# Questions and answers on a nanobody for a SprT-like domain

## The starting design and how it sits

What is the target? It is a SprT-like domain-containing protein from Sphingobacteriales, and the sequence used may be only one domain of it.

Target sequence: MRKQPAKMVKPANPKMDKTLKQKYKEDFAALTTLVNSFDPCGLIGSGAPPDEYDCLTHKLLSAVYNKKTLQELKDLVLHELTHHFAVLPDTATLEEPVKSRFYNNLNNLLAALENKFY

What is the binder? It is a nanobody of 116 residues, numbered here straight along the chain rather than by an antibody scheme.

Starting binder sequence: EVQLVESGGGLVQAGGSLRLFCAASGFTGSNYAMAWLRQAPGKRREWVALIRSSGRTRYADSVKDRFTISRDNAKNTVSLQMNSLKPEDTAIYFCARPELLGEWLWGQGTQVTVSS

How far can the answers be trusted? Every structure and every outcome below is computed by a structure prediction model, and none has been checked by experiment.

How does the starting design sit? In the model, CDR3 reaches a largely hydrophobic part of the target. L100 lies against the target's V87, L88, L94 and F102, while L101 meets V98, R101 and F102 and pairs backbone to backbone with P40. E103 forms a salt bridge with the target's R101, and W104 covers G42, L43 and S46. On the other side, CDR2 faces acidic residues: R52 pairs with the target's E52, and R58 with D51 and E52. Framework residue W47 rests on G47, A48 and P49.

## CDR1 and CDR3 against the hydrophobic surface

Does A33L/P98V reduce the binder's affinity for the target?

Prediction: No, affinity seems to increase, and by a large margin, so this candidate becomes the best design so far. In CDR1, A33 only grazes the target's F85 and A86, whereas L33 rests against L43. In CDR3, P98 has slight contact with C41 and V87, and V98 settles against C41 and L43. The likely reason is added hydrophobic contact around L43, though the pair doesn't show how much each replacement contributes.

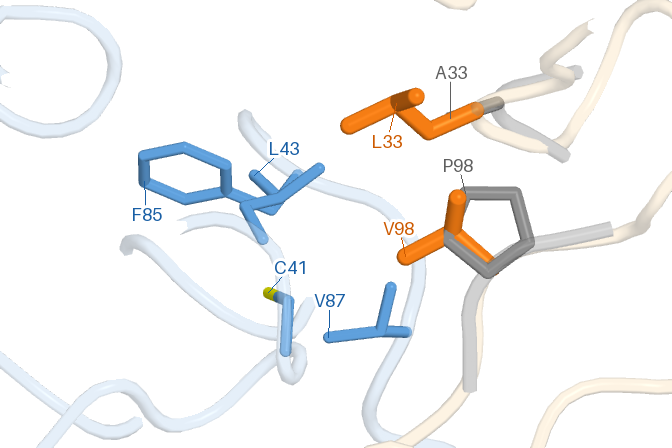
Close-up of A33L/P98V with target residues C41, L43, F85 and V87; the old side chains are gray, the new ones orange and the target's residues blue. Each close-up shows one of several predicted models, with close polar atoms joined by dashes; a bond that most other predictions lack is treated as absent in the text.

Predict the consequence of L100Y/L101W, two neighbors in CDR3, for target engagement.

Prediction: Probably much weaker engagement, so the best design so far is unchanged. The leucines touch V87, L94, V98, R101 and F102 of the target, and L101 also pairs with P40 through its backbone. The model can't place Y100 or W101 with any confidence. Both new side chains are bulkier than leucine, so crowding is a plausible cause, but the two effects can't be separated.

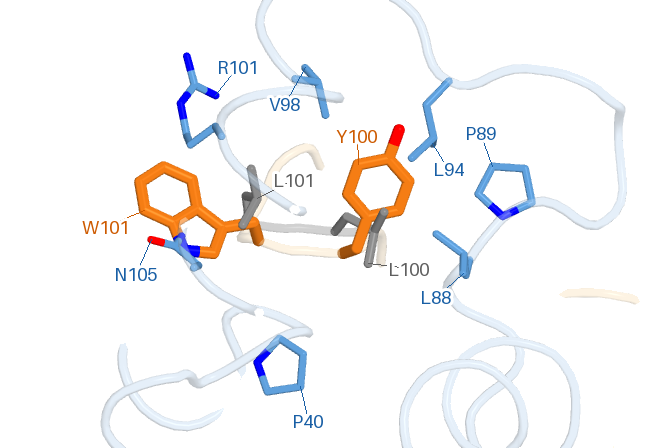
Close-up of L100Y/L101W with target residues P40, L88, P89, L94, V98, R101 and N105.

Quick question: does L101M, in CDR3, make the binder bind the target better?

Prediction: Yes, binding goes up, and M101 is carried forward in the best design so far. The backbone pairing with the target's P40 survives the replacement. M101 still lies against V98 and F102, adds contact with P40 and N105, and gains a hydrogen bond from its own backbone to R101. Methionine is longer and more flexible than leucine, which may let it reach more of this surface.

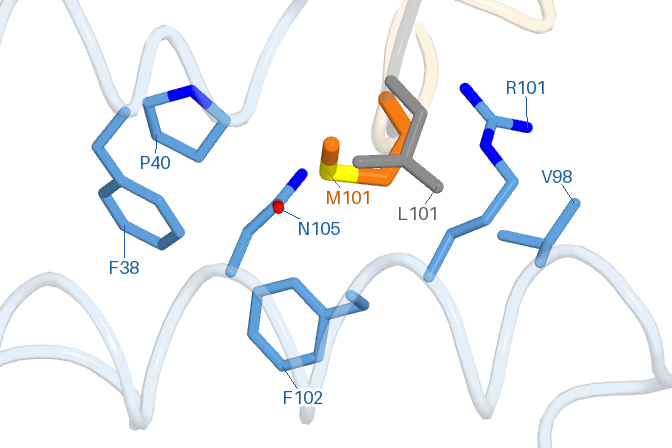
Close-up of L101M with target residues F38, P40, V98, R101, F102 and N105.

## CDR2 beside E52, and CDR1 beside L43

Does R52Q/V98T reduce the binder's affinity for the target?

Prediction: Yes, affinity seems to decrease sharply, and the best design so far stays in place. In CDR2, R52 holds the target's E52 through a salt bridge and a hydrogen bond and lies on F85; Q52 merely brushes H84 and F85. In CDR3, T98 loses most of V98's contact with C41 and L43. Glutamine has no charge to offer E52 and threonine is more polar than valine, so either change could contribute.

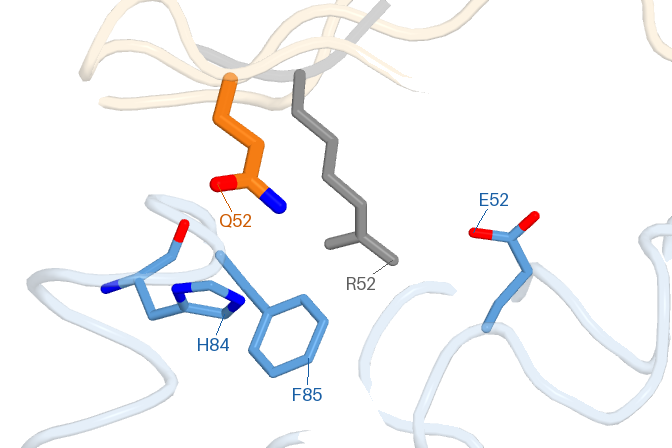
Close-up of R52Q with target residues E52, H84 and F85.

Predict the consequence of L33A, in CDR1, for target engagement.

Prediction: Probably no real change in engagement, so the best design so far keeps L33. The leucine rests on the target's L43, and A33 has no steady contact at all. Meanwhile L50 moves onto L43 and L100 regains V87, which may make up for the loss. This also suggests that V98 mattered more than L33 in the earlier paired gain, although the surrounding design has since changed.

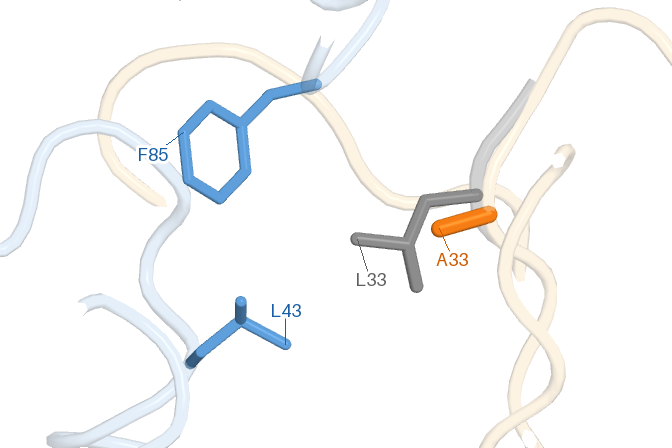
Close-up of L33A with target residues L43 and F85.

## The CDR3 loop, with CDR1 alongside

Quick question: does G102A, in CDR3, make the binder bind the target better?

Prediction: No, it binds worse, and G102 remains in the best design so far. Glycine and alanine both have only light contact with the target's C41 and G42. The visible losses are elsewhere: L50 leaves E52 and M101 leaves P40. Even one added methyl group may be too much here, but the contacts don't settle the matter.

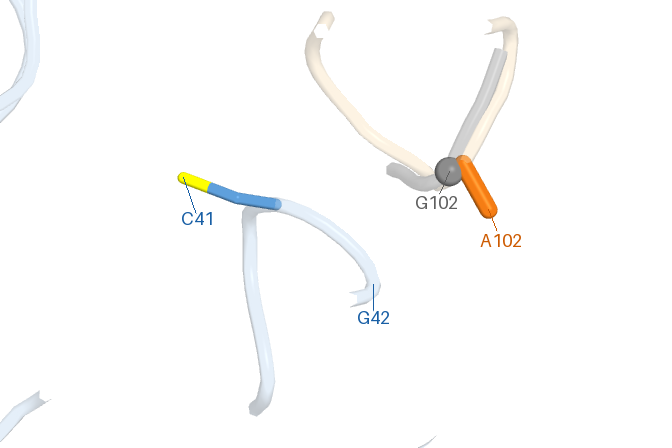
Close-up of G102A with target residues C41 and G42.

Does L100R/M101E reduce the binder's affinity for the target?

Prediction: Yes, affinity seems to decrease by a large margin, and the best design so far is kept. L100 lies against the target's L94 and F102, and M101 spans P40, V98, F102 and N105. Neither R100 nor E101 is placed confidently. Charged side chains probably suit this mostly hydrophobic surface poorly, though the test doesn't say which one does more harm.

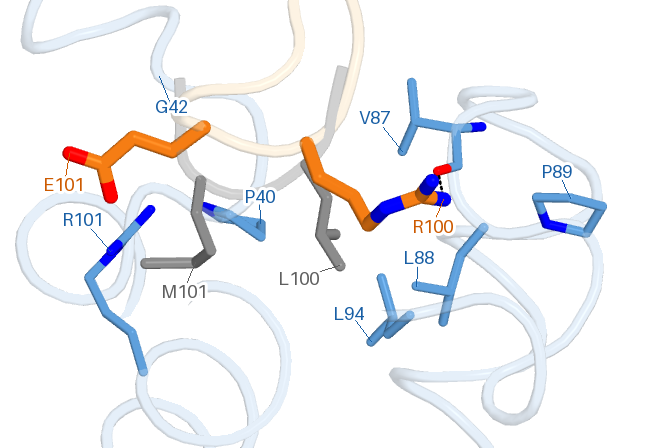
Close-up of L100R/M101E with target residues P40, G42, V87, L88, P89, L94 and R101.

Predict the consequence of L100Q/E103T, both in CDR3, for target engagement.

Prediction: Probably far weaker engagement, leaving the best design so far as it was. L100 starts on L94 and F102, while E103 touches V98 and forms a salt bridge with the target's R101. The model has no reliable position for Q100 or T103. Glutamine is polar where leucine was hydrophobic, and threonine can't supply the negative charge that R101 meets, so both are suspects.

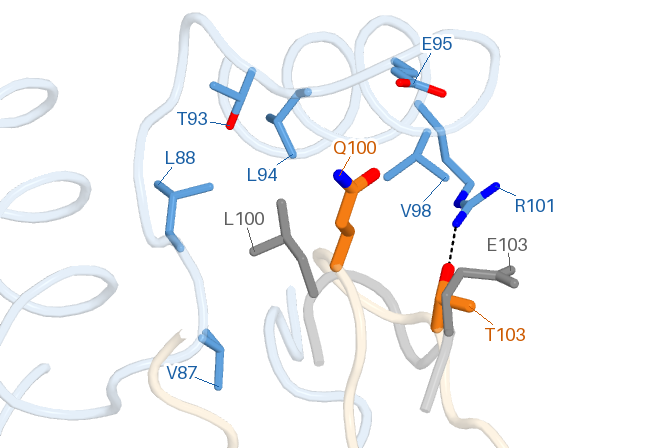
Close-up of L100Q/E103T with target residues V87, L88, T93, L94, E95, V98 and R101.

Quick question: does L33D/L100F make the binder bind the target better?

Prediction: No, it binds much worse, and the best design so far holds. F100 actually touches more of the target than L100 did, reaching L81, V87, L88, L94 and F102. D33, in CDR1, gives up L43 and only skims F85 and A86. A negative charge beside these hydrophobic residues is a likely problem, but the larger ring at 100 can't be cleared of blame.

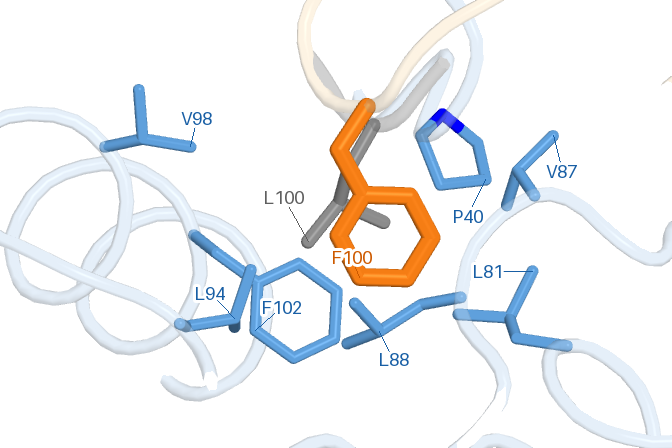
Close-up of L100F with target residues P40, L81, V87, L88, L94, V98 and F102.

## The CDR2 edge, with CDR3 alongside

Does R58L, in CDR2, reduce the binder's affinity for the target?

Prediction: Yes, affinity seems to decrease greatly, so the best design so far retains R58. The arginine forms salt bridges with the target's D51 and E52 and rests on P49. L58 keeps only P49. As this is a single replacement, the result points to the positive charge, which leucine can't provide to two acidic neighbors.

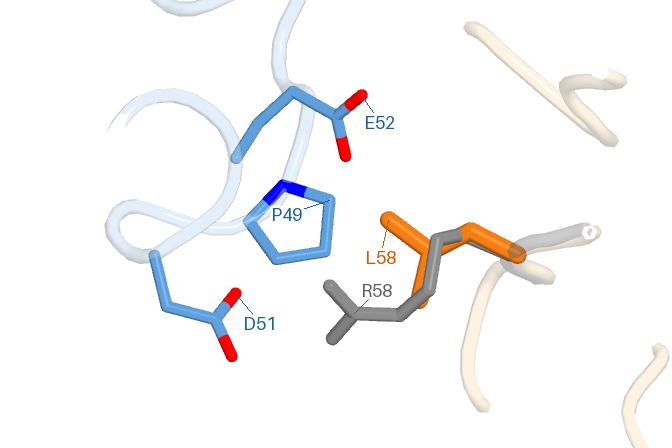
Close-up of R58L with target residues P49, D51 and E52.

Predict the consequence of R52Y/S53K, side by side in CDR2, for target engagement.

Prediction: Probably stronger engagement, and this candidate becomes the best design so far. R52 has a salt bridge and a hydrogen bond with the target's E52 and lies on F85. Y52 gives up the charge pairing but keeps a hydrogen bond to E52 and rests on both H84 and F85. K53, like S53, makes only light contact. An aromatic ring may suit H84 and F85 well, though K53 could share in the gain.

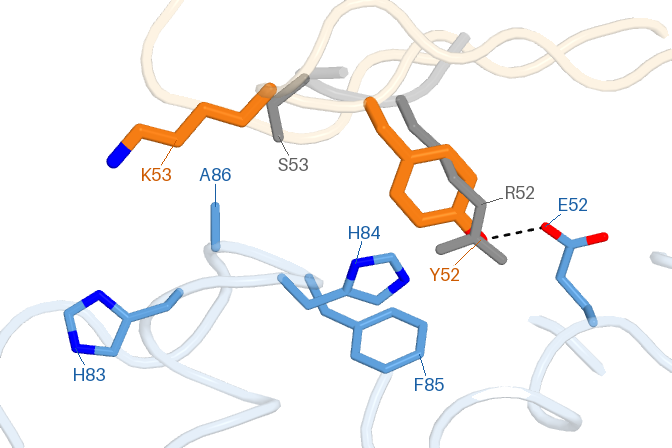
Close-up of R52Y/S53K with target residues E52, H83, H84, F85 and A86.

Quick question: does R58K/L100H make the binder bind the target better?

Prediction: No, it binds far worse, and the best design so far doesn't change. R58 pairs with the target's D51 and E52, and L100 touches V87, L94, V98 and F102. Neither K58 nor H100 gets a confident placement. Lysine keeps the positive charge, so the polar histidine among hydrophobic residues is the likelier culprit, but the pair leaves this open.

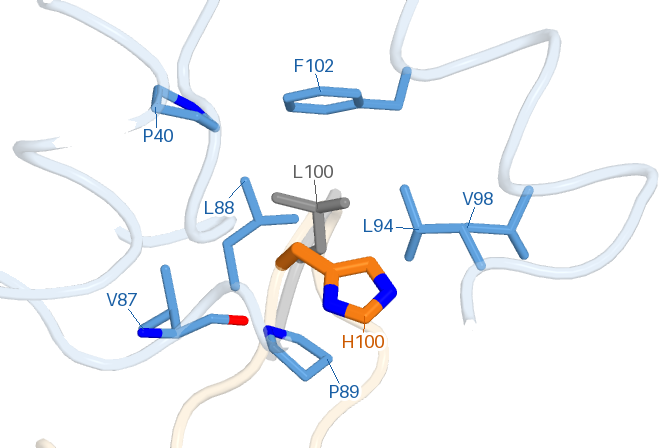
Close-up of L100H with target residues P40, V87, L88, P89, L94, V98 and F102.

Does L50M, in CDR2, reduce the binder's affinity for the target?

Prediction: No, affinity seems steady, and the best design so far keeps L50. Both side chains lie against the target's L43 and E52, and the only listed loss is L33's contact with F85. Leucine and methionine are both hydrophobic and similar in size, which probably explains the small effect.

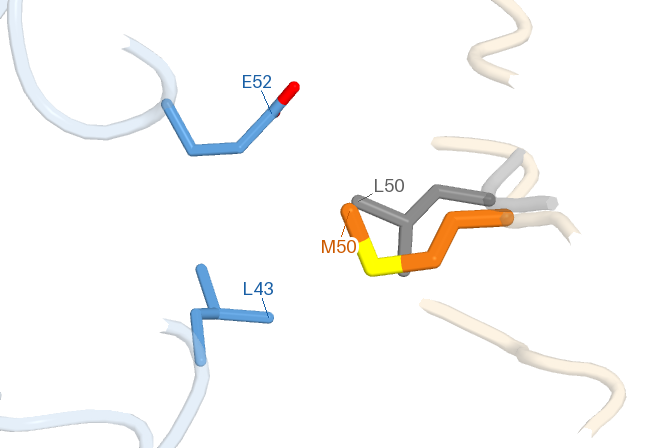
Close-up of L50M with target residues L43 and E52.

## The start of CDR3 and the tip of CDR2

Predict the consequence of E99Q, in CDR3, for target engagement.

Prediction: Probably no meaningful change in engagement, so E99 stays in the best design so far. Before and after, residue 99 only skirts the target's P40, C41 and V87. Its negative charge has no partner on the target in the model, so removing it probably costs little.

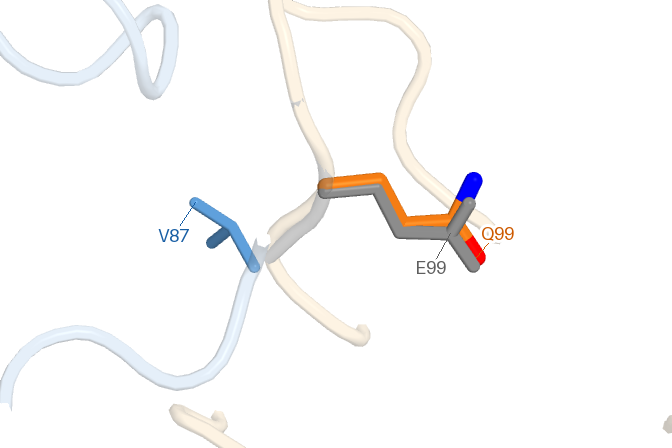
Close-up of E99Q with target residue V87.

Quick question: does Y52F/K53E make the binder bind the target better?

Prediction: No, it binds worse, and the best design so far remains. F52 still rests on H84 and F85 but loses the hydrogen bond to the target's E52, since phenylalanine has no hydroxyl. E53 gains contact with A86, while L33 leaves L43 and L50 leaves E52. The missing hydrogen bond is a reasonable explanation, but the reversed charge at 53 may matter too.

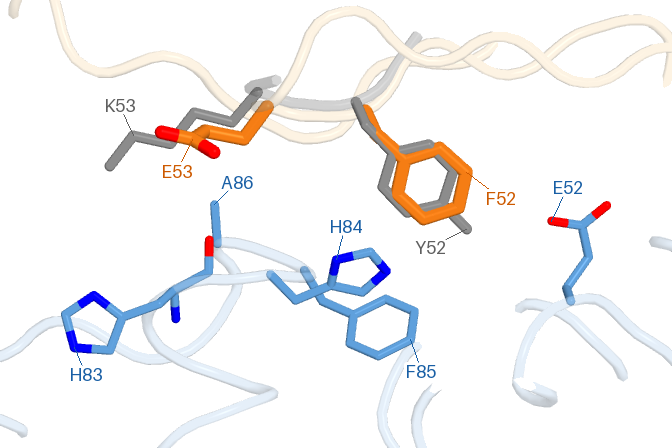
Close-up of Y52F/K53E with target residues E52, H83, H84, F85 and A86.

Does K53R/E99Q reduce the binder's affinity for the target?

Prediction: No, affinity seems about the same, and the best design so far is retained. R53 has the same light contact with H83 and A86 as K53, plus a touch of T82. Q99 sits much as E99 did. Arginine and lysine are both positively charged, so little difference is to be expected at this edge.

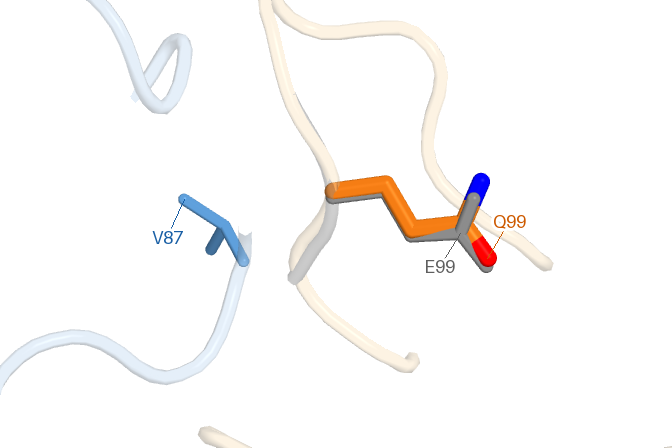
Close-up of E99Q with target residue V87.

Predict the consequence of Y52R/E99R for target engagement.

Prediction: Probably weaker engagement, so Y52 and E99 stay in the best design so far. R52 regains a salt bridge with the target's E52 and bonds to H84, yet Y52's contact with F85 is gone, and L33 and L50 lose contacts too. The lost aromatic contact may outweigh the added charge pairing. R99 touches what E99 did, but its reversed charge can't be ruled out as a cause.

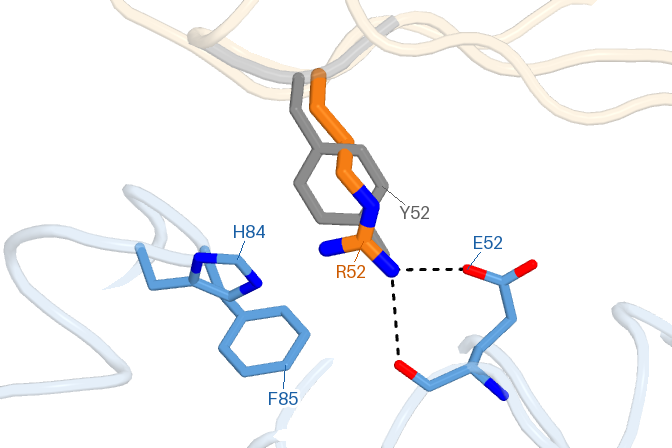
Close-up of Y52R with target residues E52, H84 and F85.

Quick question: does Y32F/Y52N make the binder bind the target better?

Prediction: No, it binds worse, and the best design so far stands. In CDR1, F32 grazes the target's A86 just as Y32 did. In CDR2, N52 has no steady contact, so the hold on E52, H84 and F85 disappears. New polar contacts from K53 and R56 don't appear to compensate. Asparagine is small and lacks a ring, which makes it the likelier cause.

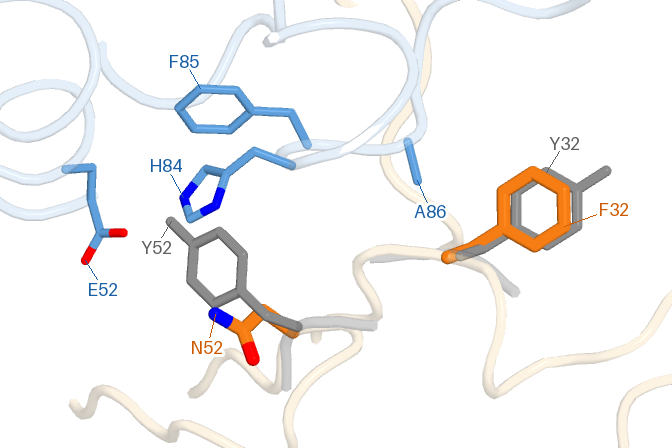
Close-up of Y32F/Y52N with target residues E52, H84, F85 and A86.

## The end of CDR3

Does G102L/E103Q reduce the binder's affinity for the target?

Prediction: Yes, affinity seems to decrease strongly, and the best design so far is unchanged. L102 now presses on the target's G42, and M101 loses P40 and N105. Q103 still touches V98 but no longer has a salt bridge with R101. Bulk at 102 and lost charge at 103 are both plausible causes, and the test can't divide them.

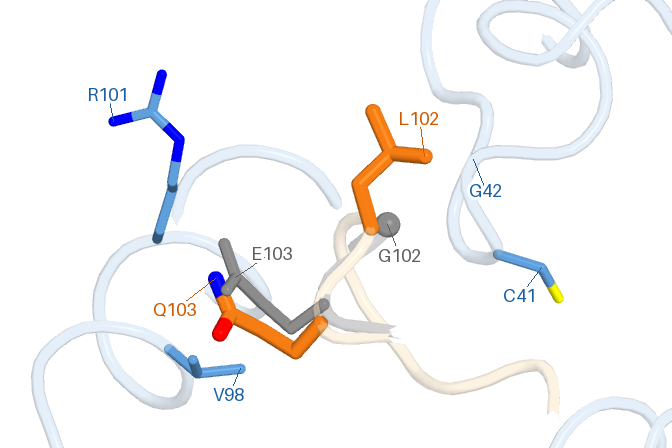
Close-up of G102L/E103Q with target residues C41, G42, V98 and R101.

## The overall best design

Which design leads at the end? It is the one carrying A33L, P98V, L101M, R52Y and S53K, predicted to bind far better than the start.

Final binder sequence: EVQLVESGGGLVQAGGSLRLFCAASGFTGSNYLMAWLRQAPGKRREWVALIYKSGRTRYADSVKDRFTISRDNAKNTVSLQMNSLKPEDTAIYFCARVELMGEWLWGQGTQVTVSS

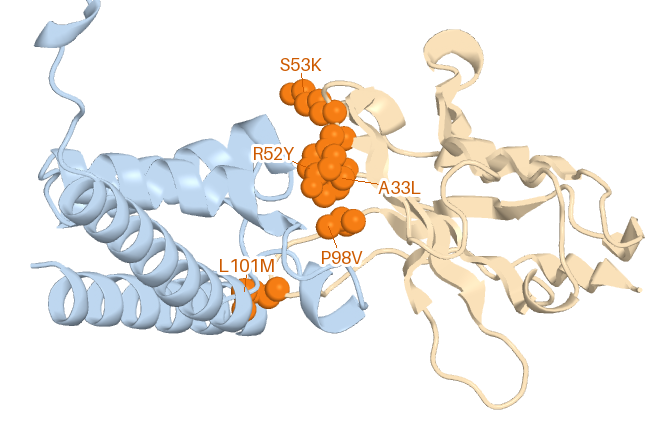
The whole final complex, with the target in pale blue, the binder in pale orange and the side chains that differ from the start as orange spheres.

## What this target wants from a binder

Which positions carry the interface? In CDR3, the predictions favor hydrophobic side chains that fit the target's surface around V87, L94, V98 and F102. Leucine at 100 outlasts tyrosine, phenylalanine, arginine, glutamine and histidine, though each arrived with another replacement. Methionine at 101 is favored over leucine by a direct comparison. Valine at 98 looks better than proline, with some doubt because L33 came with it.

Where does charge help? R58 faces the target's D51 and E52, and losing its charge to leucine is costly on its own. E103 faces R101, and both candidates that remove its charge fare far worse, though never alone.

What suits position 52? Tyrosine, which combines a ring against H84 and F85 with a hydrogen bond to E52, is favored over arginine, phenylalanine and asparagine, always with a second replacement present.

Where is there freedom? L33A, L50M and E99Q each change little, and K53R seems equally mild.

What is best avoided? The predictions advise against charge or extra polarity at 100, and against adding even a methyl group to G102. More contact isn't a sufficient guide either: F100 touches more of the target, yet its candidate falls far behind.